# Reading a nanobody interface with a Thalassotalea DUF2141 protein

The target was a DUF2141 domain-containing protein from Thalassotalea, and the binder was a nanobody of 116 residues. All structures and changes in binding described here were predicted by computation, not measured. Numbering is sequential along each chain and follows no antibody scheme.

Target sequence: MKIKLTIATTLLTLSANVFSHSLQLEIREVKSNQGKILAQLFKGESNYQANKPMMAQQSMAKEGTLILTFSNLENGEYAIRYFHDENSDNQLATNLIGIPTEGYGYSNNAKGNFGPAKYQDMKVSIVDSDVITHSTVIY

Starting nanobody: EVQLVESGGGLVQAGGSLRLFCAASGFIFDMKPAAWLRQAPGKRREWVALIRPFDITSYADSVKDRFTISRDNAKNTVSLQMNSLKPEDTAIYFCARVLSRSKVLWGQGTQVTVSS

In silico complex, binder last:
Amino acid sequence: MKIKLTIATTLLTLSANVFSHSLQLEIREVKSNQGKILAQLFKGESNYQANKPMMAQQSMAKEGTLILTFSNLENGEYAIRYFHDENSDNQLATNLIGIPTEGYGYSNNAKGNFGPAKYQDMKVSIVDSDVITHSTVIY
Amino acid sequence: EVQLVESGGGLVQAGGSLRLFCAASGFIFDMKPAAWLRQAPGKRREWVALIRPFDITSYADSVKDRFTISRDNAKNTVSLQMNSLKPEDTAIYFCARVLSRSKVLWGQGTQVTVSS
Repeated sequence: MKIKLTIATTLLTLSANVFSHSLQLEIREVKSNQGKILAQLFKGESNYQANKPMMAQQSMAKEGTLILTFSNLENGEYAIRYFHDENSDNQLATNLIGIPTEGYGYSNNAKGNFGPAKYQDMKVSIVDSDVITHSTVIY
Repeated sequence: EVQLVESGGGLVQAGGSLRLFCAASGFIFDMKPAAWLRQAPGKRREWVALIRPFDITSYADSVKDRFTISRDNAKNTVSLQMNSLKPEDTAIYFCARVLSRSKVLWGQGTQVTVSS
């Protein structure tokens, strides 16, 4: 009588969580090439409310349309806020009158009503795909 | 109509501290700069401290390391902590908020007097 010792080599390929998704923010109506766009990405509402960004990006400002890409994101909800830092050094701070307004915006083209934009209006969901969100700069 | 109201000014001895507050009565732009400026008698108004989005701050050299600007967006306030005050800091202090390329809101000012 054969004793069958089956060592079941379970080739469970563990699906590693893949952090290869990207979120692009298309920023529209940038008014000048001066300075930089600075952006913060938040994962989830609690981090947004706590002012705890997951990552930040910056790019030289480009008049018209500018794209910022946040890479290596897992599935989840995200929010972005940004501003146009047109002020290149401290010399402009001595002339507050006439200093160019720093433009700003939020993912999903969200707007604030007498305060910061609400997370629920900003949120963008990654579900197994890359995502594009849009914002028109408010100057 | 949005209005800015400064408070916290007064008379203080040299070496002392004061904290100024600037409250807005209407809506605020959390992503717009706010500043403190001052004007001493017979002098032009000068920049003192600036707070920008993401709480990026900058200071005039004359107040650096003595003054701290901060913002509380939940309370719609901007404040200026002034430490190690000198008689040279005697001035009317103004709060300013940038609304647009062409519009800055100003408070009425609050007097700070530093005695020797």

In the starting model, CDR2 lay across the target's strands. Binder F54 rested on target L38, A39, Q40, R81, Y82 and F83, while binder P53 and I56 also leaned on F83. In CDR1, M31 touched target R81, Y82 and Y104, and F27 reached target F114. Binder R52 formed salt bridges with target D85 and E102, and R101 in CDR3 formed one with target E86. Framework W47 met target A93 and T94.

Each round mutated the best design so far, called the reference, and was judged against it.

## Round 1: P33→A, A35→K and R52→K

In CDR1, P33 grazed target E102 and A35 touched target L96. R52 paired with the target's D85 and E102.

The triple mutant was predicted to outperform the starting design and became the reference. A33 settled against target P100, while K35 lay along target I99 and hydrogen-bonded to the backbone of G98. K52 kept the D85 salt bridge, gave up E102 and touched target L92. Binder F29 also gained target Y104, although W47 lost target T94 and CDR3 lost its backbone hydrogen bonds to target T101. Lysine's reach to the target loop may have helped, but no mutation could be credited individually.

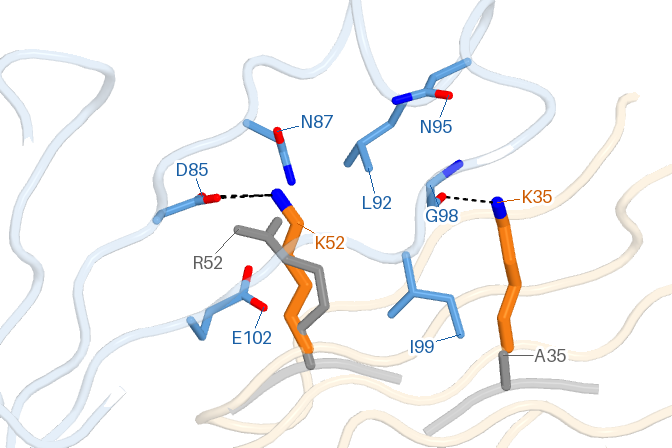
R52→K and A35→K near target D85, L92, G98, I99 and E102, with old side chains in gray, new ones in orange and target residues in blue. Here and below, any dashes link polar atoms that lie close in one sampled model; a bond that most other predictions lack is treated as absent in the text.

## Round 2: F54→Y and D55→E

F54 covered the target's L38–Q40 and R81–F83 strands, and its neighbor D55 only brushed target N51.

This binder was expected to stick less well than the reference and was set aside. Y54 hydrogen-bonded to the backbone of target R81 and Y82 but no longer nestled against A39 or Y82. E55 found no lasting partner, and binder L50 lost target L92. The hydroxyl may have cost more in fit than its bonds repaid, though E55 could also have contributed.

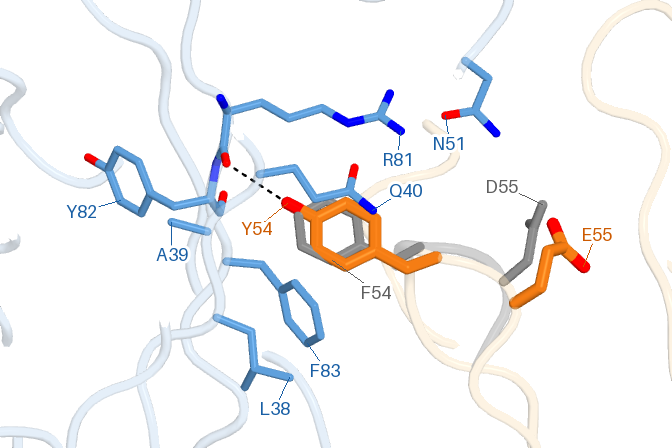
F54→Y and D55→E beside target L38, A39, Q40, N51 and R81–F83.

## Round 3: F27→M and R97→K

F27 rested against target F114, while R97 in CDR3 had no consistent contact with the target.

The model indicated that the pair left the interface about as strong as before, so the reference stayed. M27 only skimmed F114, and K97 remained unengaged. The aromatic pairing with F114 therefore seemed to contribute little.

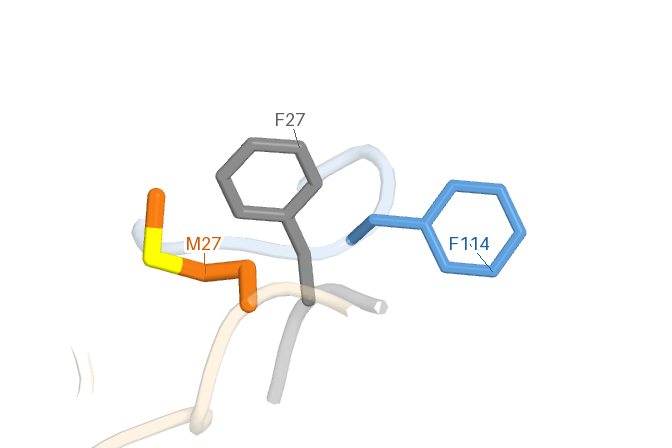
F27→M beside target F114, with the old binder laid onto the new pose.

## Round 4: F29→S

F29, in CDR1, lay against target Y104 and G115.

The serine variant outperformed the reference in the prediction and replaced it. S29 kept Y104 and let go of G115. As the only mutation, it earned the credit, but the contacts did not explain the gain. Perhaps the bulky ring had been awkward to accommodate beside the target loop.

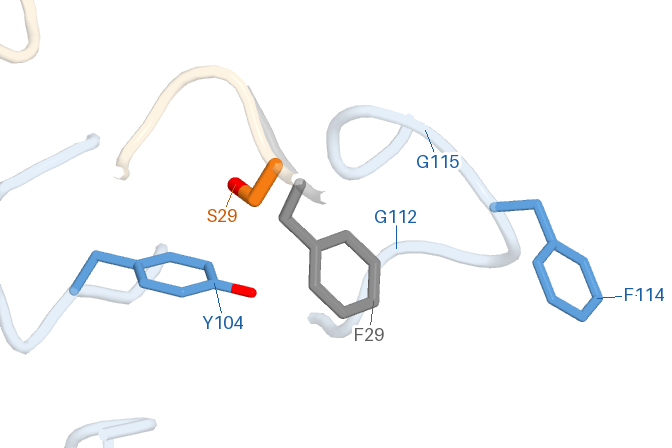
F29→S near target Y104, G112, F114 and G115.

## Round 5: F54→M and R101→L

F54 occupied its patch on the target strands. Binder R101 now touched target K31, T101 and Y139, with a salt bridge to E86 and a backbone-to-backbone hydrogen bond to Y139.

The double mutant was predicted to stick far worse and was dropped. M54 reached the same target residues as phenylalanine, whereas L101 kept only nonpolar contact with T101 and Y139. Binder S29 also lost target Y104, and A33 and P53 lost target E102. The missing salt bridge was a plausible cause, but flexible methionine may also have filled the patch less well than a flat ring.

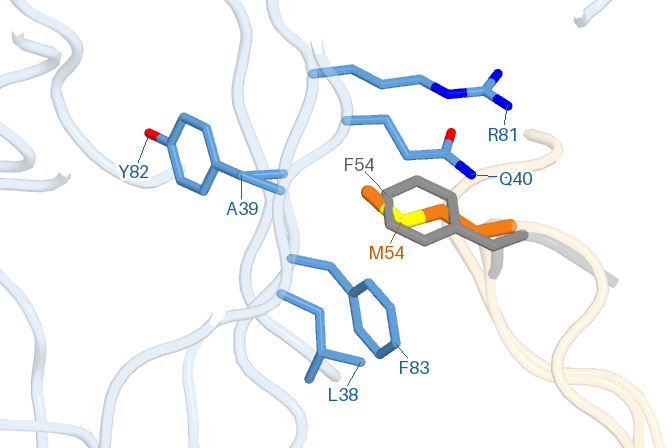
F54→M against target L38, A39, Q40, R81, Y82 and F83.

## Round 6: P53→V, I56→V and R101→K

P53 touched target F83 and E102, I56 leaned on F83, and R101 engaged target E86, Y139 and nearby residues.

According to the model, these mutations greatly weakened the interface, and they were not kept. The binder could not be placed reliably, so there were no new contacts to interpret. Although the substitutions looked mild, together they removed proline's backbone restraint, shortened a hydrophobic side chain and replaced arginine's broad charged group. Any of these might have mattered.

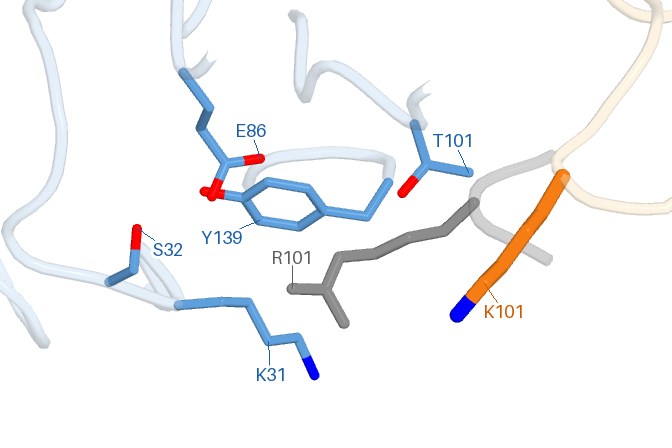
R101→K with target K31, S32, E86, T101 and Y139.

## Round 7: K32→R and V98→N

K32 lay against target Y104 and hydrogen-bonded to the backbone of E102 and Y139. V98, in CDR3, made only glancing contact with target I99 and P100.

This binder was computed to outperform the reference and was carried forward. R32 preserved the lysine's contacts. N98 fitted against target I99 and E102 and hydrogen-bonded to both E102 and the P100 backbone, while binder P53 lost E102. An amide suits such exposed polar groups, making N98 the likelier contributor, although it was not tested alone.

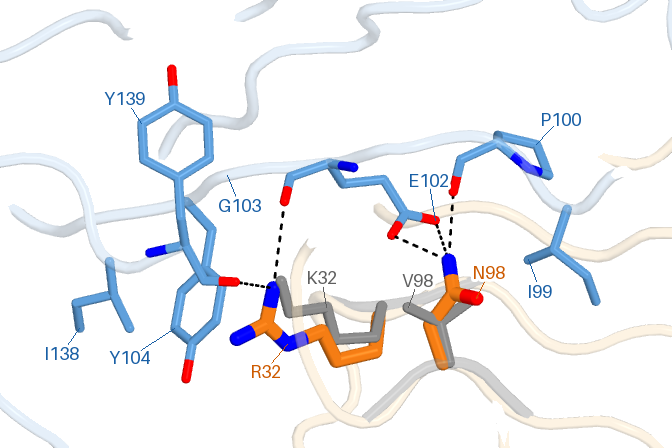
K32→R and V98→N near target I99, P100, E102, Y104 and Y139.

## Round 8: R32→H and L50→G

R32 bonded to the target backbone at E102 and Y139 and touched Y104. L50, in CDR2, rested on target P100.

The variant was expected to stick less well, and the reference was retained. H32 kept Y104 but lost both backbone partners, and G50 no longer engaged the target. Binder K52 picked up target F83, while S29 lost Y104. Histidine probably lacked the reach of lysine or arginine, and removing leucine may have left a gap.

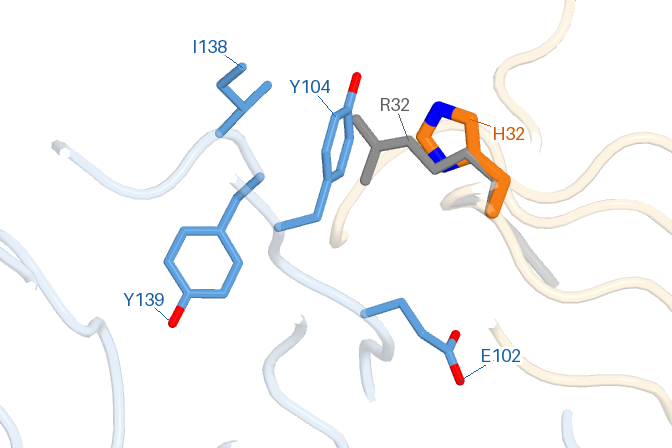
R32→H beside target E102, Y104, I138 and Y139.

## Round 9: S29→N and I56→P

S29 touched target Y104, and I56 sat against target F83.

The model pointed to a much weaker interface, so the pair was discarded. N29 stayed against Y104 and added hydrogen bonds to target Y104 and Y106, but P56 lost hold of the target. The extra bonds did not rescue the design, and suspicion fell on the proline.

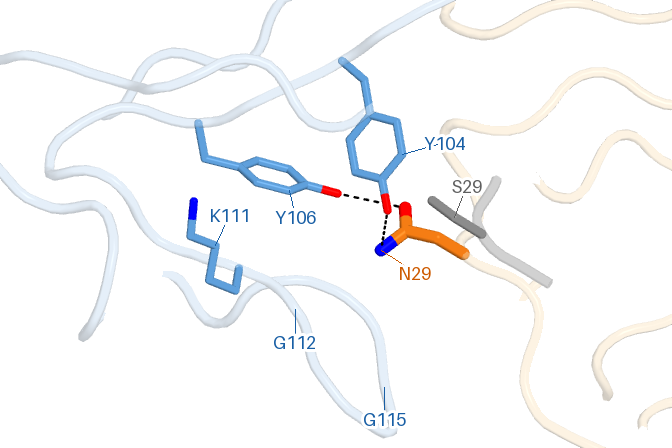
S29→N near target Y104, Y106, K111, G112 and G115.

## Round 10: F54→I and R101→L

F54 spanned the two target strands, while R101 held target E86 through a salt bridge and Y139 through side-chain and backbone contacts.

The mutant was predicted to underperform the reference by a wide margin and was rejected. I54 reached only target Q40 and F83. L101 touched target T101 and Y139 and made a backbone hydrogen bond to T101, but lost E86 and the bond to Y139. Binder P53 regained target E102. Both reduced coverage and lost charge could explain the result, which, like round 5, could not separate the two positions.

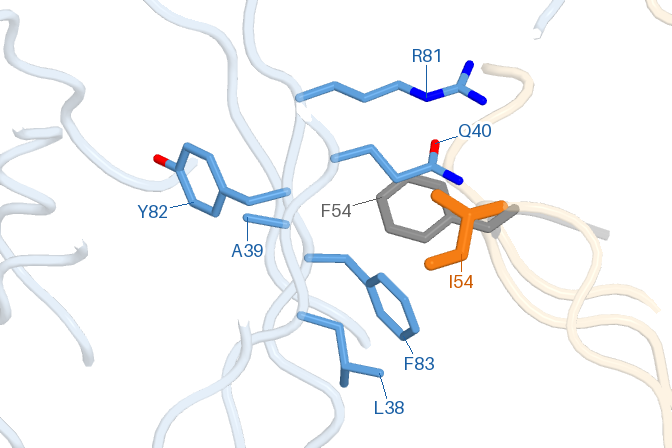
F54→I against target L38, A39, Q40, R81, Y82 and F83.

## Round 11: M31→D and S100→Q

M31 lay among target R81, Y82 and Y104, and S100 in CDR3 just brushed target Y139.

This binder was modelled as sticking far worse and went no further. D31 formed a salt bridge with R81 but abandoned both tyrosines, while Q100 remained marginal. Elsewhere, binder K35 bonded to the target L96 backbone, P53 touched target E102, and F27 lost target G115. The salt bridge probably could not repay the cost of putting a charge where methionine had covered aromatic surface.

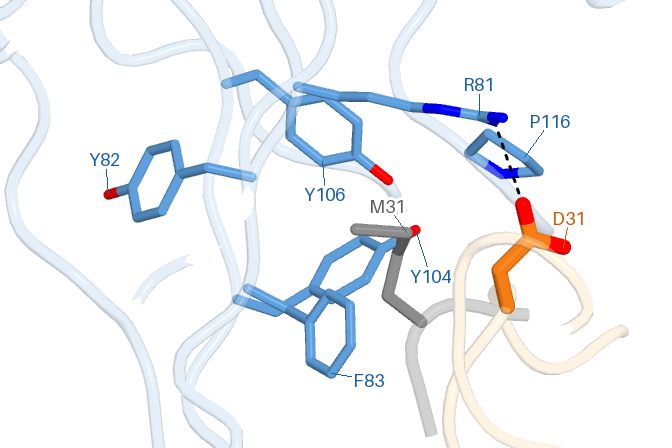
M31→D near target R81, Y82, F83, Y104 and Y106.

## Round 12: I56→P

This time I56, which leaned on target F83, was mutated alone.

The model indicated a greatly weakened interface, and isoleucine stayed. P56 again had no lasting target contact. Proline alone could therefore account for a loss like that in round 9, leaving the effect of N29 unresolved. It probably both uncovered F83 and strained the CDR2 backbone.

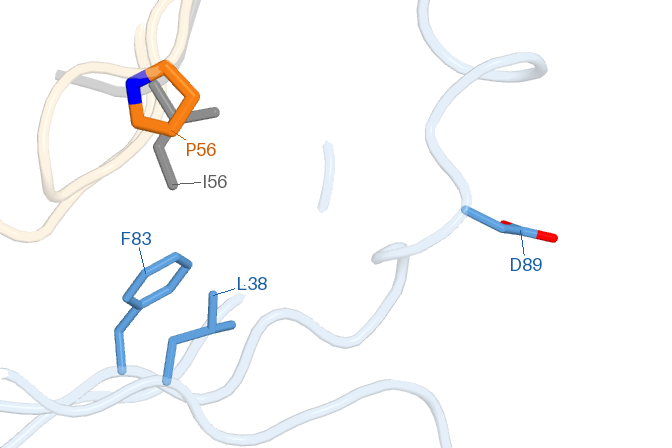
I56→P near target L38, F83 and D89.

## Round 13: M31→F and N98→V

M31 touched target R81, Y82 and Y104. N98 lay against target I99 and hydrogen-bonded to E102 and the P100 backbone.

The variant was computed to fall far short of the reference and was not adopted. F31 kept R81 and Y104 but traded Y82 for target Y106. V98 lost the hydrogen bonds and merely grazed P100. New contacts from binder K35 to the target N95 backbone, and from L50 and K52 to target L92, did not compensate. This fitted a useful role for N98, though the rigid ring at 31 may also have been unsuitable.

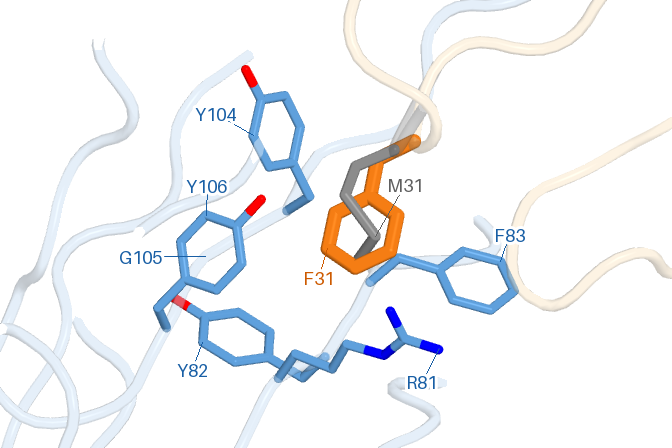
M31→F near target R81, Y82, F83, Y104 and Y106.

## Round 14: F54→K

F54, seated on target L38–Q40 and R81–F83, was the only residue changed.

The lysine variant was predicted to stick far worse and was abandoned. No trustworthy binding arrangement emerged. This isolated position 54 as sensitive, probably because lysine removed the ring and brought a positive charge to a largely nonpolar patch beside target R81.

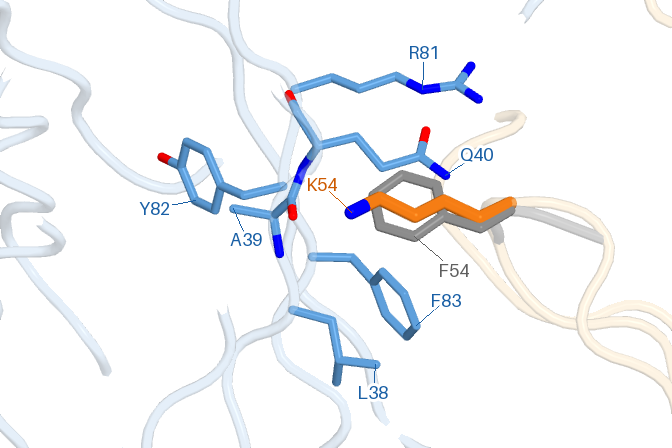
F54→K with target L38–Q40 and R81–F83, the variant laid onto the earlier design's pose.

## Round 15: K35→R, F54→D and A96→F

K35 bonded to the target G98 backbone and touched I99. F54 covered the strand patch, and binder A96 lightly touched target I99.

The model suggested a greatly weakened interface, and the reference stood. The binder's placement was too uncertain to read contacts. Aspartate seemed a poor substitute for the ring at 54, but the larger residues at 35 and 96 might also have crowded the target loop.

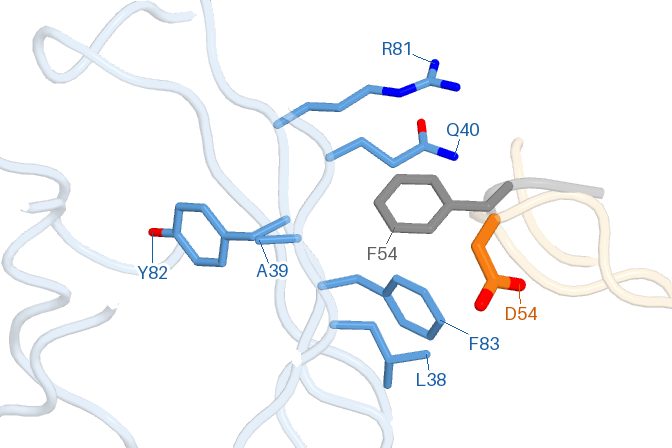
F54→D with target L38–Q40 and R81–F83, the variant laid onto the earlier design's pose.

## What this target wants from a binder

The best design came from round 7 and carried F29→S, K32→R, P33→A, A35→K, R52→K and V98→N. It was predicted to bind far better than the start, with a confidently modelled interface.

Final nanobody: EVQLVESGGGLVQAGGSLRLFCAASGFISDMRAAKWLRQAPGKRREWVALIKPFDITSYADSVKDRFTISRDNAKNTVSLQMNSLKPEDTAIYFCARNLSRSKVLWGQGTQVTVSS

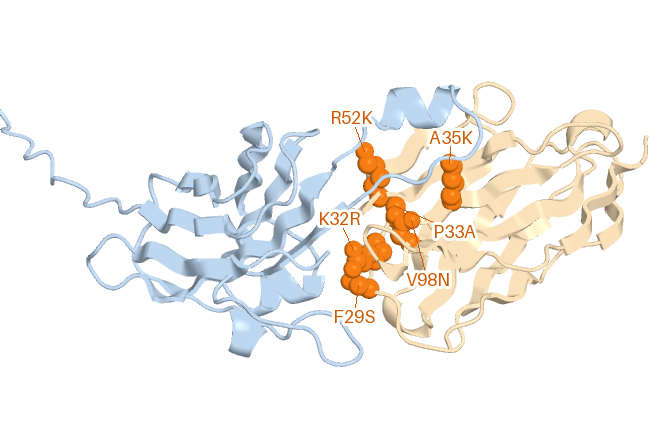
The whole final complex, with the target in pale blue, the binder in pale orange and side chains that differ from the start as orange spheres.

The predictions favored a hydrophobic core: phenylalanine at binder 54 across target L38–Q40 and R81–F83, P53 and I56 against target F83, and methionine at 31 among target R81, Y82 and Y104. Every variant that replaced F54 fared worse, even with tyrosine, though only lysine was tested alone.

Around that core, they favored long basic side chains at binder 32 and 35 to reach the target backbone, and an amide at 98 for target P100 and E102. Binder K52 and R101 supplied positive charges for target D85 and E86. These preferences came from combined mutations and were less certain individually. Serine was preferred to phenylalanine at binder 29, while 27 and 97 tolerated the substitutions tried.

The predictions argued most clearly against lysine at binder 54 and proline at 56, and more tentatively against aspartate at 31 or leucine at 101. New hydrogen bonds or salt bridges did not improve the designs that gave up core hydrophobic contact.